The site on the calponin-homology (CH) domain of mouse [F-actin]-monooxygenase MICAL1 posed a problem of mixed chemistry. A tryptophan and small aliphatic groups lay among glutamates, an arginine and a histidine, so a binder had to cover nonpolar surface while leaving nearby charges with water or a partner.

Target sequence: SAGTEELLHWCQEQTAGFPGVHVTDFSSSWADGLALCALVHHLQPGLLEPSELQGMGALEATTWALRVAEHELGITPVLSAQAVMAGSDPLGLIAYLSHFHSAFK

Starting minibinder, 94 residues: NSMSSEAFRALLAARKIVHKRVKNPKERKEYSAFILEVAEDVKNSELIKEFAEELKELMKKIDEENITDEEAEKLIELVDKYMKAYQKEKAKNQ

Co-folded model of the target and the binder:
């Protein structure tokens, strides 16, 4: 829909230039956790720096992104790290990312 | 969330220091994994609660941007101490 395409474009803008991140959907392109880390990093630099993420597995990266967003940006998780990694709840991810968009657009 | 913002920020600082200062990749991964378990705040362990409080108090004394080698060593020793105690606790409860 037009609203989800606007959100996708916004996510692409916020994560542009972050190493290894190519947002193309609300499922598989988020599965390794790096796109979420990139979004958090862009919105609050000094957290989740690219050098800190090297060698980090998908569960670790996703979990840190969710916890940092909650504690530092005030955005409560609405899906599990496992659901992000599996790409099994794209509607939940859209809802979660919409909170970022609303708070920072 | 039951963990205070101050304790959580201390965990983030510890994670950064472990990544920057621990040279052995296996130890670095082990320490990082332990810190993540603490950050998830889903474990009902007195050792994890004690660790979080001691780490918080240690970080109050440290200028994170200008941490000395001695301060970094003390922080890493604290992480190692509690990680090993926690591993023993888990082994006894299995």
């Amino acid at each position: 829909s037009a609203g989800t395409e606007e959100l996708l474009h916004w996510c692409q803008e916020q994560t542009a230039g972050f190493p290894g991140v190519h947002v193309t959907d609300f499922s598989s392109s988020w599965a390794d956790g790096l796109a979420l880390c990139a979004l958090v990093h862009h919105l609050q630099p000094g957290l989740l720096e690219p050098s800190e993420l090297q060698g980090m597995g998908a569960l670790e990266a996703t979990t840190w992104a969710l916890r940092v967003a909650e504690h530092e940006l005030g955005i409560t998780p609405v899906l599990s790290a496992q659901a992000v990694m599996a790409g099994s709840d794209p509607l939940g991810l859209i809802a979660y990312l919409s909170h970022f968009h609303s708070a920072f657009k | 969330n039951s963990m205070s913002s101050e304790a959580f920020r201390a965990l983030l600082a510890a994670r950064k220091i472990v990544h920057k200062r621990v040279k052995n990749p296996k130890e670095r991964k082990e320490y990082s994994a332990f810190i993540l378990e603490v950050a998830e705040d889903v474990k009902n362990s007195e050792l994890i609660k004690e660790f979080a409080e001691e780490l918080k108090e240690l970080m109050k004394k440290i200028d994170e941007e200008n941490i000395t080698d001695e301060e970094a060593e003390k922080l890493i020793e604290l992480v190692d101490k509690y990680m090993k105690a926690y591993q023993k606790e888990k082994a006894k409860n299995q």

All structures and binding effects described here were computed, and none was measured. Each candidate was made by mutating the parent, the best binder up to that point, and was judged against it.

## Candidate 1

In the binder's first helix, Phe8 went to Gln and Arg15 to Met. Phe8 had rested against target Trp64, Arg67, Val68 and His71, while Arg15 had touched Trp64 and bonded to both the side chain and backbone of target Glu52. The modelled interface deteriorated sharply. No reliable pose emerged, perhaps because an aromatic ring and a charge were lost together.

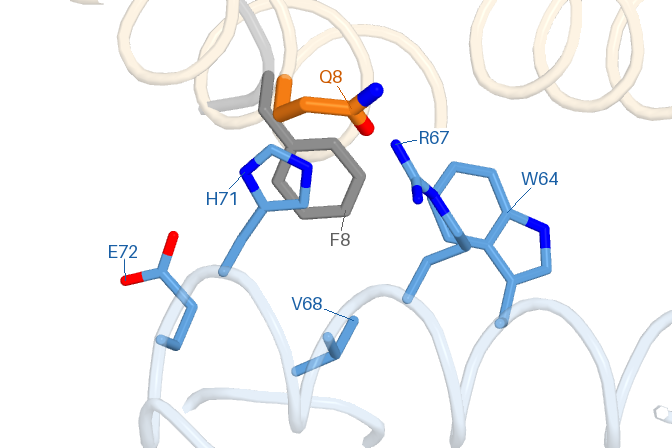
Phe8 (gray) to Gln (orange), laid onto the parent's pose, with target Trp64, Arg67, Val68 and His71 in blue. Here and below, any dashes link polar atoms that lie close in one sampled model; the discussion ignores those that don't recur across predictions.

## Candidate 2

Asn1 to Ile changed a terminal residue that had grazed target His71, and Leu36 to Phe changed a second-helix residue lying against target Glu60, Thr63 and Trp64. The pair was predicted to be tolerated, without gain, and the parent was kept. Ile1 made no lasting contact. Phe36 kept leucine's partners and added target Leu59, possibly offset by binder Glu40 leaving Thr63.

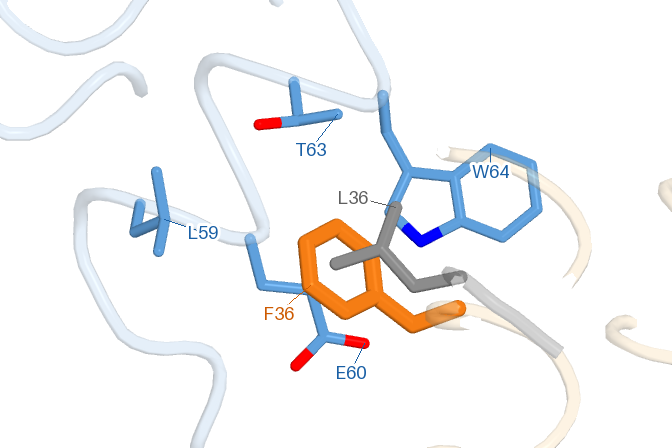
Leu36 to Phe, with target Leu59, Glu60, Thr63 and Trp64.

## Candidate 3

Phe8 to Val was combined with Leu12 to Gly, one helical turn away. Both old side chains had covered target Trp64 and Val68. This was predicted to be severely damaging. The binder could not be placed with confidence, probably because too little side chain remained to cover the nonpolar patch.

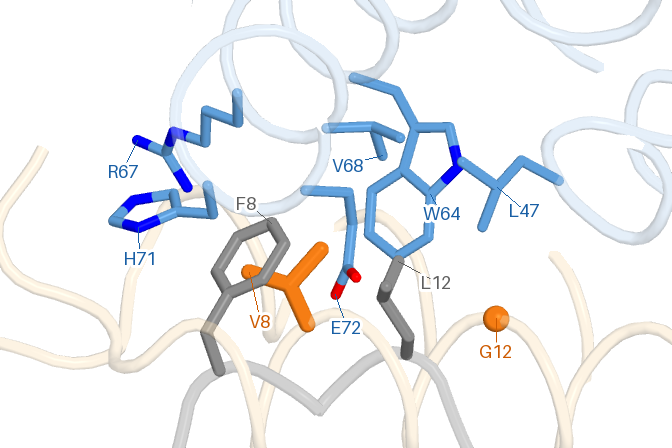
Phe8 to Val and Leu12 to Gly, with target Trp64, Arg67, Val68 and His71.

## Candidate 4

Ser32 went to Arg in the second helix, and Asp69 to Glu in the fourth. Ser32 had scarcely reached target Glu60, and Asp69 had no stable target contact. The modelled interface improved, and both mutations were carried forward. Arg32 formed a salt bridge with Glu60 while Glu69 stayed out of contact, so the longer, positive side chain was the likelier cause, although it was not tested alone.

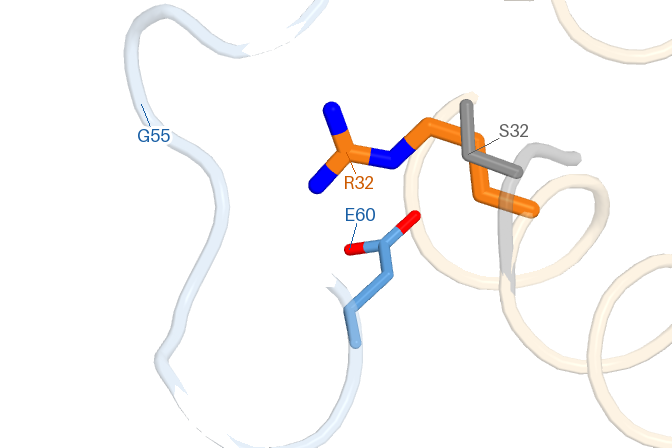
Ser32 to Arg, with target Gly55 and Glu60.

## Candidate 5

The mutations were Leu36 to Ser and Asp41 to Ser. Leu36 had lain against target Glu60, Thr63 and Trp64, whereas Asp41, in a loop, had only brushed target Arg67. A large deterioration of the modelled interface followed, leaving no dependable pose. Since phenylalanine had been accepted at position 36, lost nonpolar bulk seemed a plausible cause.

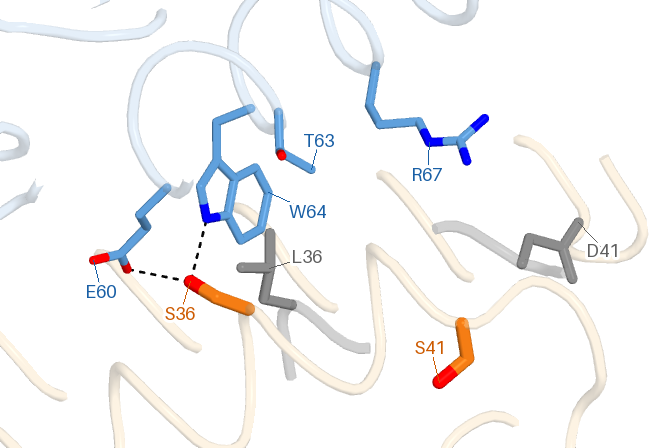
Leu36 to Ser and Asp41 to Ser, with target Glu60, Thr63, Trp64 and Arg67.

## Candidate 6

Phe8 to Asn replaced the ring lying on target Trp64, Arg67, Val68 and His71. Leu12 to Thr replaced a side chain that, in this parent, met target Leu47 and Trp64. Together they were predicted to be highly damaging. No convincing pose was found, and the short polar residues probably could not supply the packing centred on the ring.

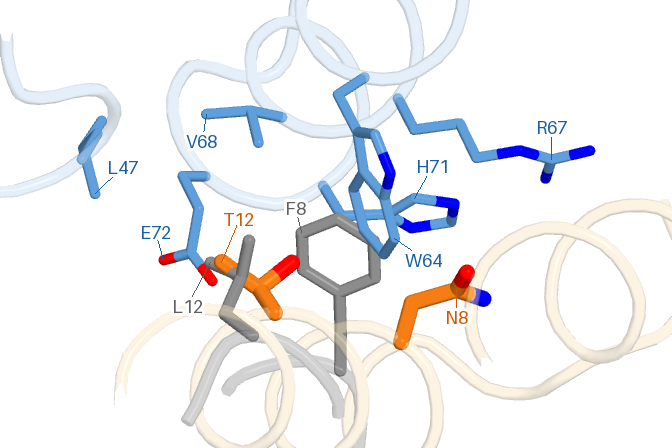
Phe8 to Asn and Leu12 to Thr, with target Leu47, Trp64, Val68 and His71.

## Candidate 7

Arg15 went to Ser and Arg32 to Lys. Arg15 had hydrogen-bonded to the backbone of target Glu52 and leaned on target Met56 and Trp64, while Arg32 had paired with target Glu60. The modelled interface deteriorated. Lys32 preserved the salt bridge, but Ser15 only skimmed Glu60 and Trp64, which pointed to lost reach and charge at position 15.

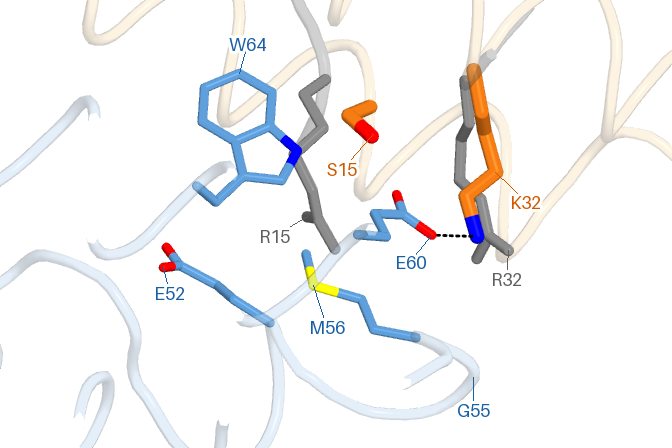
Arg15 to Ser and Arg32 to Lys, with target Glu52, Met56, Glu60 and Trp64.

## Candidate 8

Ser5 to Arg and His19 to Ser lay toward opposite ends of the first helix. Ser5 had hydrogen-bonded to target Glu72, and His19 had grazed target Ser51 and Gln54. The pair was predicted to be advantageous, and this candidate became the parent. Arg5 lay along Glu72 and formed a salt bridge with it, a likely source of the gain. Ser19 had no steady partner, and binder Arg15 traded its backbone bond to target Glu52 for a salt bridge.

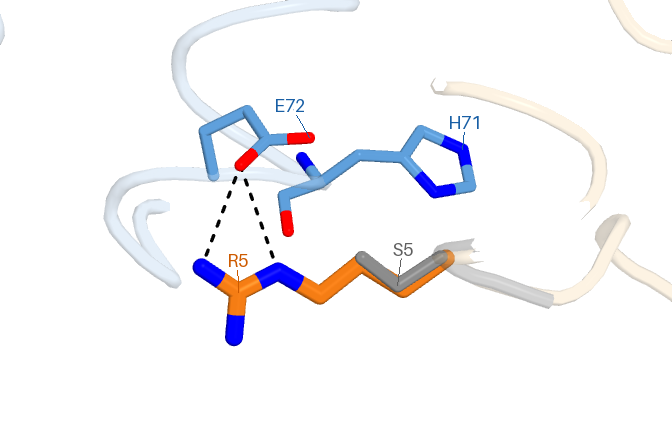
Ser5 to Arg, with target His71 and Glu72.

## Candidate 9

Arg5 to Ser and Arg9 to Tyr altered two first-helix residues, each salt-bridged to target Glu72. The modelled interface deteriorated greatly. Ser5 hardly reached the target, while Tyr9 hydrogen-bonded to target Gln44 and Glu72 and touched target Leu47. Binder Arg15 also switched from target Glu52 to Glu60. Neutral contacts apparently could not replace positive charge beside Glu72.

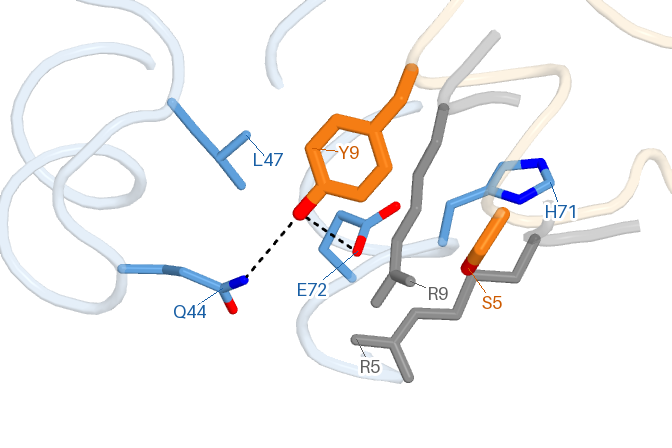
Arg9 to Tyr and Arg5 to Ser, with target Gln44, Leu47, His71 and Glu72.

## Candidate 10

Arg15 went to Val and, in the second helix, Ala39 to Gln. Both had touched target Trp64, with Arg15 also pairing with target Glu52 and Ala39 making a backbone hydrogen bond to target Arg67. The combination was predicted to be damaging. Val15 kept Trp64 but lost the salt bridge, while Gln39 bonded to Arg67 but left Trp64, as did binder Leu11. Any of these losses could have contributed.

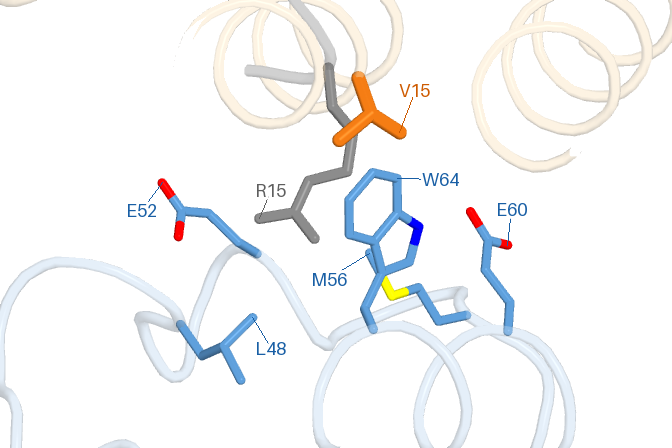
Arg15 to Val, with target Glu52, Met56, Glu60 and Trp64.

## Candidate 11

Ala39 to Leu enlarged the residue beside target Trp64 and Arg67, and Glu69 to Asp shortened one with no steady target contact. The modelled interface deteriorated. Leu39 packed against both target residues, but binder Leu36 left Trp64, and binder Arg15 gave up its salt bridge with target Glu52 to take target Glu60 from binder Arg32. This rearrangement may have been costly, though the contacts did not reveal which mutation caused it.

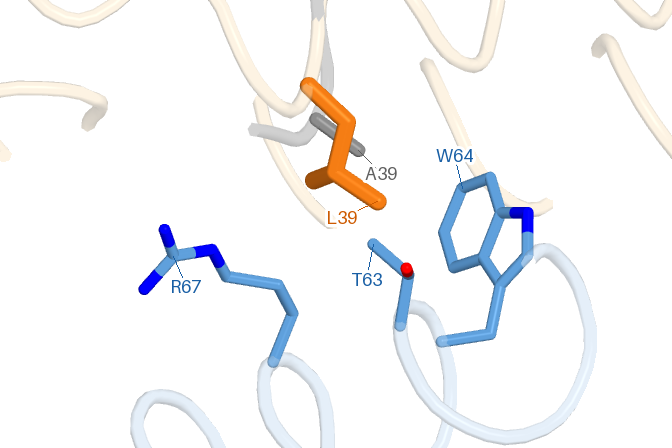
Ala39 to Leu, with target Thr63, Trp64 and Arg67.

## Candidate 12

Lys16 to Asn changed a first-helix residue salt-bridged to target Glu52, and Ala39 to Phe again changed the neighbour of target Trp64 and Arg67. These were predicted to be strongly damaging. Asn16 scarcely reached Glu52, and Phe39 touched only Trp64. Binder Arg15 moved its salt bridge to target Glu60, which binder Arg32 lost. Leaving Glu52 without a salt bridge probably contributed.

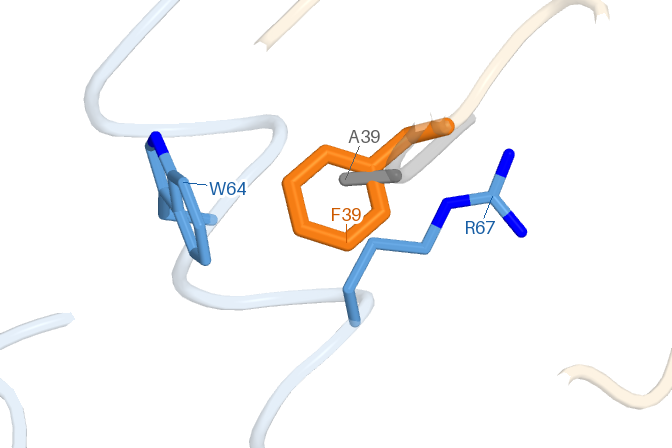
Ala39 to Phe, with target Trp64 and Arg67.

## Candidate 13

Phe8 went to Ile and Arg9 to Phe. The old ring had spanned target Trp64, Arg67, Val68 and His71, and the arginine had paired with target Glu72. The modelled interface deteriorated severely, and no trustworthy pose remained. Hydrophobicity alone may not have sufficed at position 8, although the lost charge at position 9 confounded that reading.

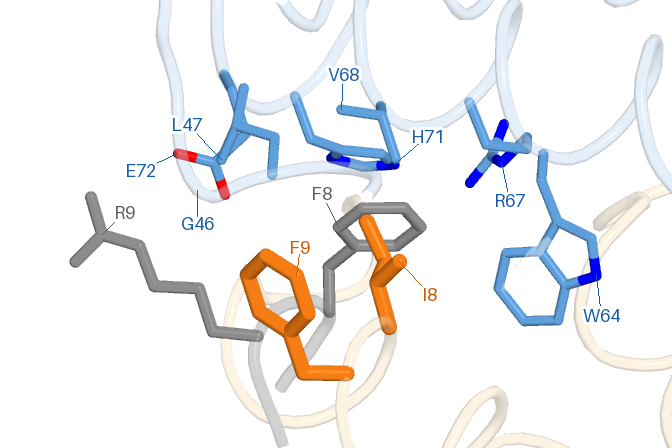
Phe8 to Ile and Arg9 to Phe, with target Trp64, Val68, His71 and Glu72.

## Candidate 14

Ile35 to Val and Glu40 to Gln affected second-helix residues that had touched target Trp64 and Thr63, respectively. The pair was predicted to be damaging. Val35 still met Trp64, but Gln40 only brushed Thr63 and target Arg67. Looser packing, or removal of a negative charge near Arg67, could have been responsible.

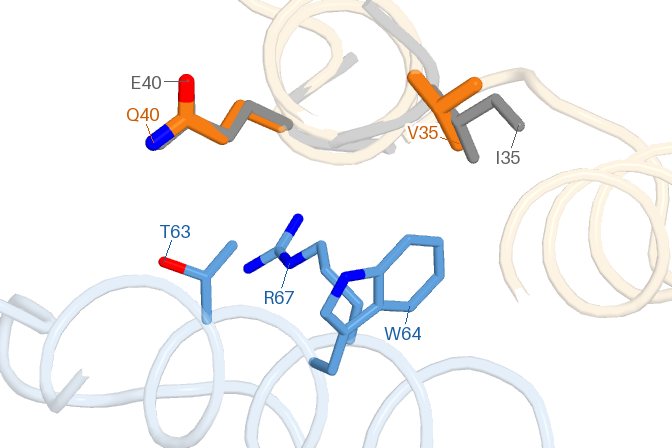
Glu40 to Gln and Ile35 to Val, with target Thr63, Trp64 and Arg67.

## Candidate 15

Arg9 to Met replaced a charged partner of target Glu72, and Ala39 to Gly replaced a residue contacting target Trp64 and Arg67. Here the modelled interface deteriorated. Met9 touched Glu72 without a salt bridge, and Gly39 no longer reached Trp64. New bonds from binder Leu36 and Glu40 to Arg67 apparently did not compensate.

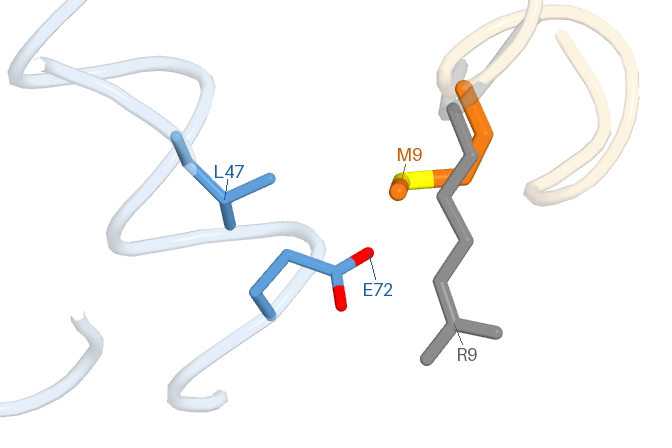
Arg9 to Met, with target Leu47 and Glu72.

## Candidate 16

Ile35, which had rested on target Trp64, went to Leu, and Lys56, a third-helix residue without steady target contact, went to Glu. The mutations were predicted to be tolerated but brought no gain, so the parent stayed. Leu35 only grazed Trp64, and binder Arg15 gained a hydrogen bond to the backbone of target Leu47. Close packing at position 35 seemed either dispensable or compensated.

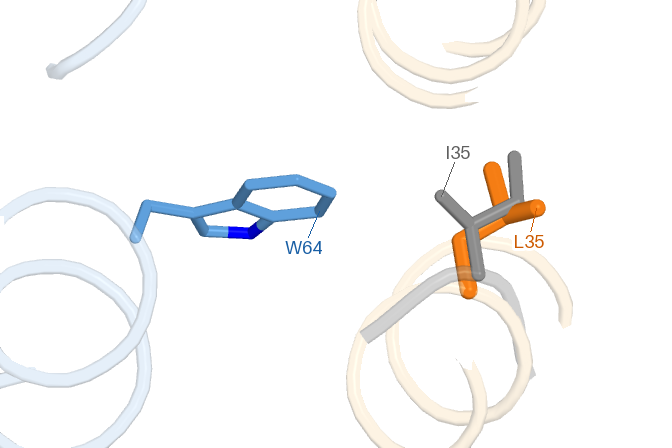
Ile35 to Leu, with target Trp64.

## Candidate 17

Leu12 to Asp was combined with Ala39 to Leu. Leu12 had covered target Trp64 and Val68, and Ala39 had contacted target Trp64 and Arg67. The modelled interface improved, and both mutations passed into the parent. Asp12 kept only Trp64, Leu39 packed against Trp64 and Arg67, and binder Leu36 left Trp64. The contacts did not readily explain the gain. Unlike in candidate 11, however, Leu39 arrived with the salt bridges of binder Arg15 and Arg32 intact, suggesting that its effect depended on context.

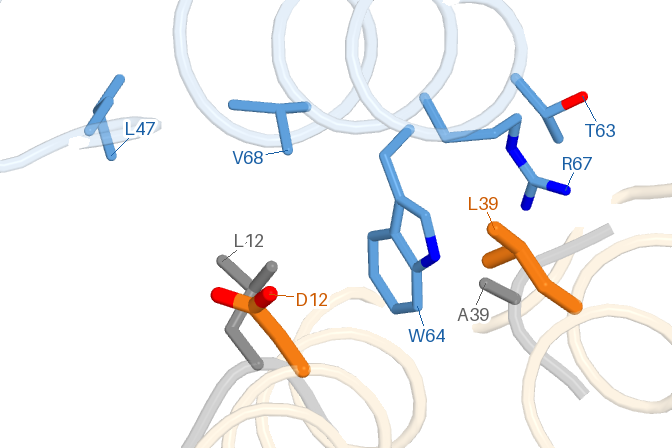
Ala39 to Leu and Leu12 to Asp, with target Trp64, Arg67 and Val68.

## Candidate 18

Arg5 went to Val and Leu39 to His. Arg5 had paired with target Glu72 and bonded to the backbone of target His71, while Leu39 had lain on target Trp64 and Arg67. The change was predicted to be very damaging. Val5 merely brushed His71. His39 kept Arg67 and hydrogen-bonded to His71 but left Trp64, which binder Leu36 regained. The lost salt bridge and altered packing were both plausible causes.

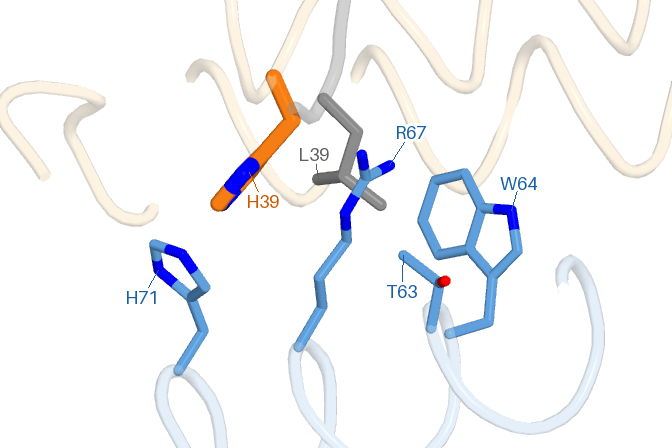
Leu39 to His, with target Trp64, Arg67 and His71.

## Candidate 19

Asn1 to Lys changed a residue with no steady partner, and Arg15 to Met changed one that paired with target Glu52 and lay on target Met56 and Trp64. The modelled interface deteriorated steeply. Lys1 stayed out of contact. Met15 kept both packing partners but lost the salt bridge, and binder Phe8 left Trp64 and gained target Glu72. Arginine's charge therefore seemed to matter beyond its length.

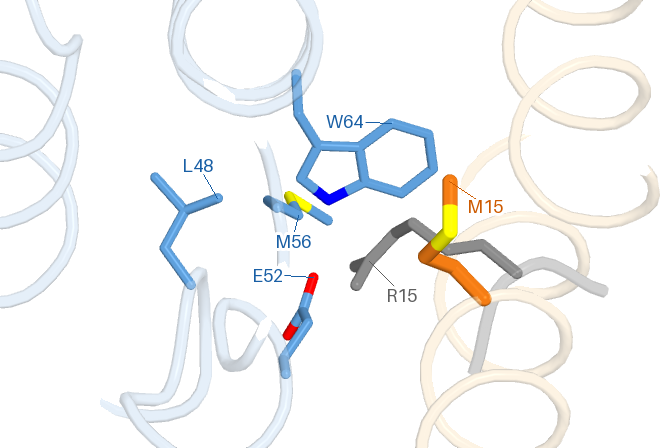
Arg15 to Met, with target Glu52, Met56 and Trp64.

## The resulting design

Candidate 17 was the best overall, with a modelled interface that was confidently placed and greatly improved over the start. It carried Ser5 to Arg, Leu12 to Asp, His19 to Ser, Ser32 to Arg, Ala39 to Leu and Asp69 to Glu.

Final sequence: NSMSREAFRALDAARKIVSKRVKNPKERKEYRAFILEVLEDVKNSELIKEFAEELKELMKKIDEENITEEEAEKLIELVDKYMKAYQKEKAKNQ

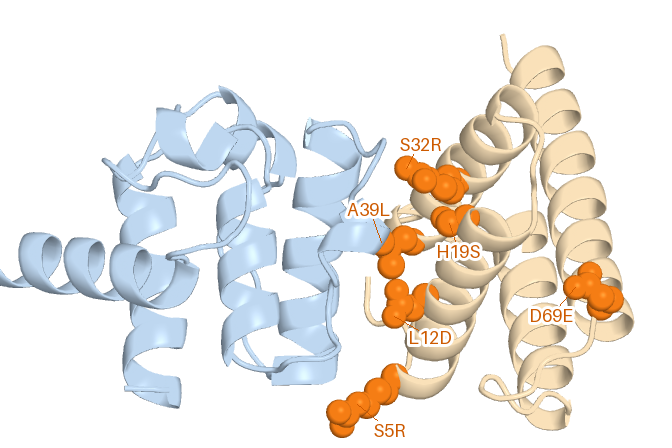
The final complex, with the target pale blue, the binder pale orange and side chains that differ from the start as orange spheres.

The predictions favored nonpolar cover for target Trp64 and its neighbours, supplied by binder Phe8, Ile35, Leu36 and Leu39. Every candidate lacking Phe8 lost its pose, although each carried a second mutation. Position 35 accepted leucine and position 36 phenylalanine. Position 39 suited alanine or, alongside Asp12, leucine, so position 12 did not have to be hydrophobic.

Around that core, the predictions favored long, positive side chains facing the target's glutamates: binder Arg5 and Arg9 at Glu72, Arg15 and Lys16 at Glu52, and Arg32 at Glu60. Binder Glu40 supplied the opposite charge for target Arg67. With the caution that all mutations came in pairs, they argued against neutralizing these positions, replacing the ring at 8, putting serine at 36, or using glycine, glutamine, histidine or phenylalanine at 39.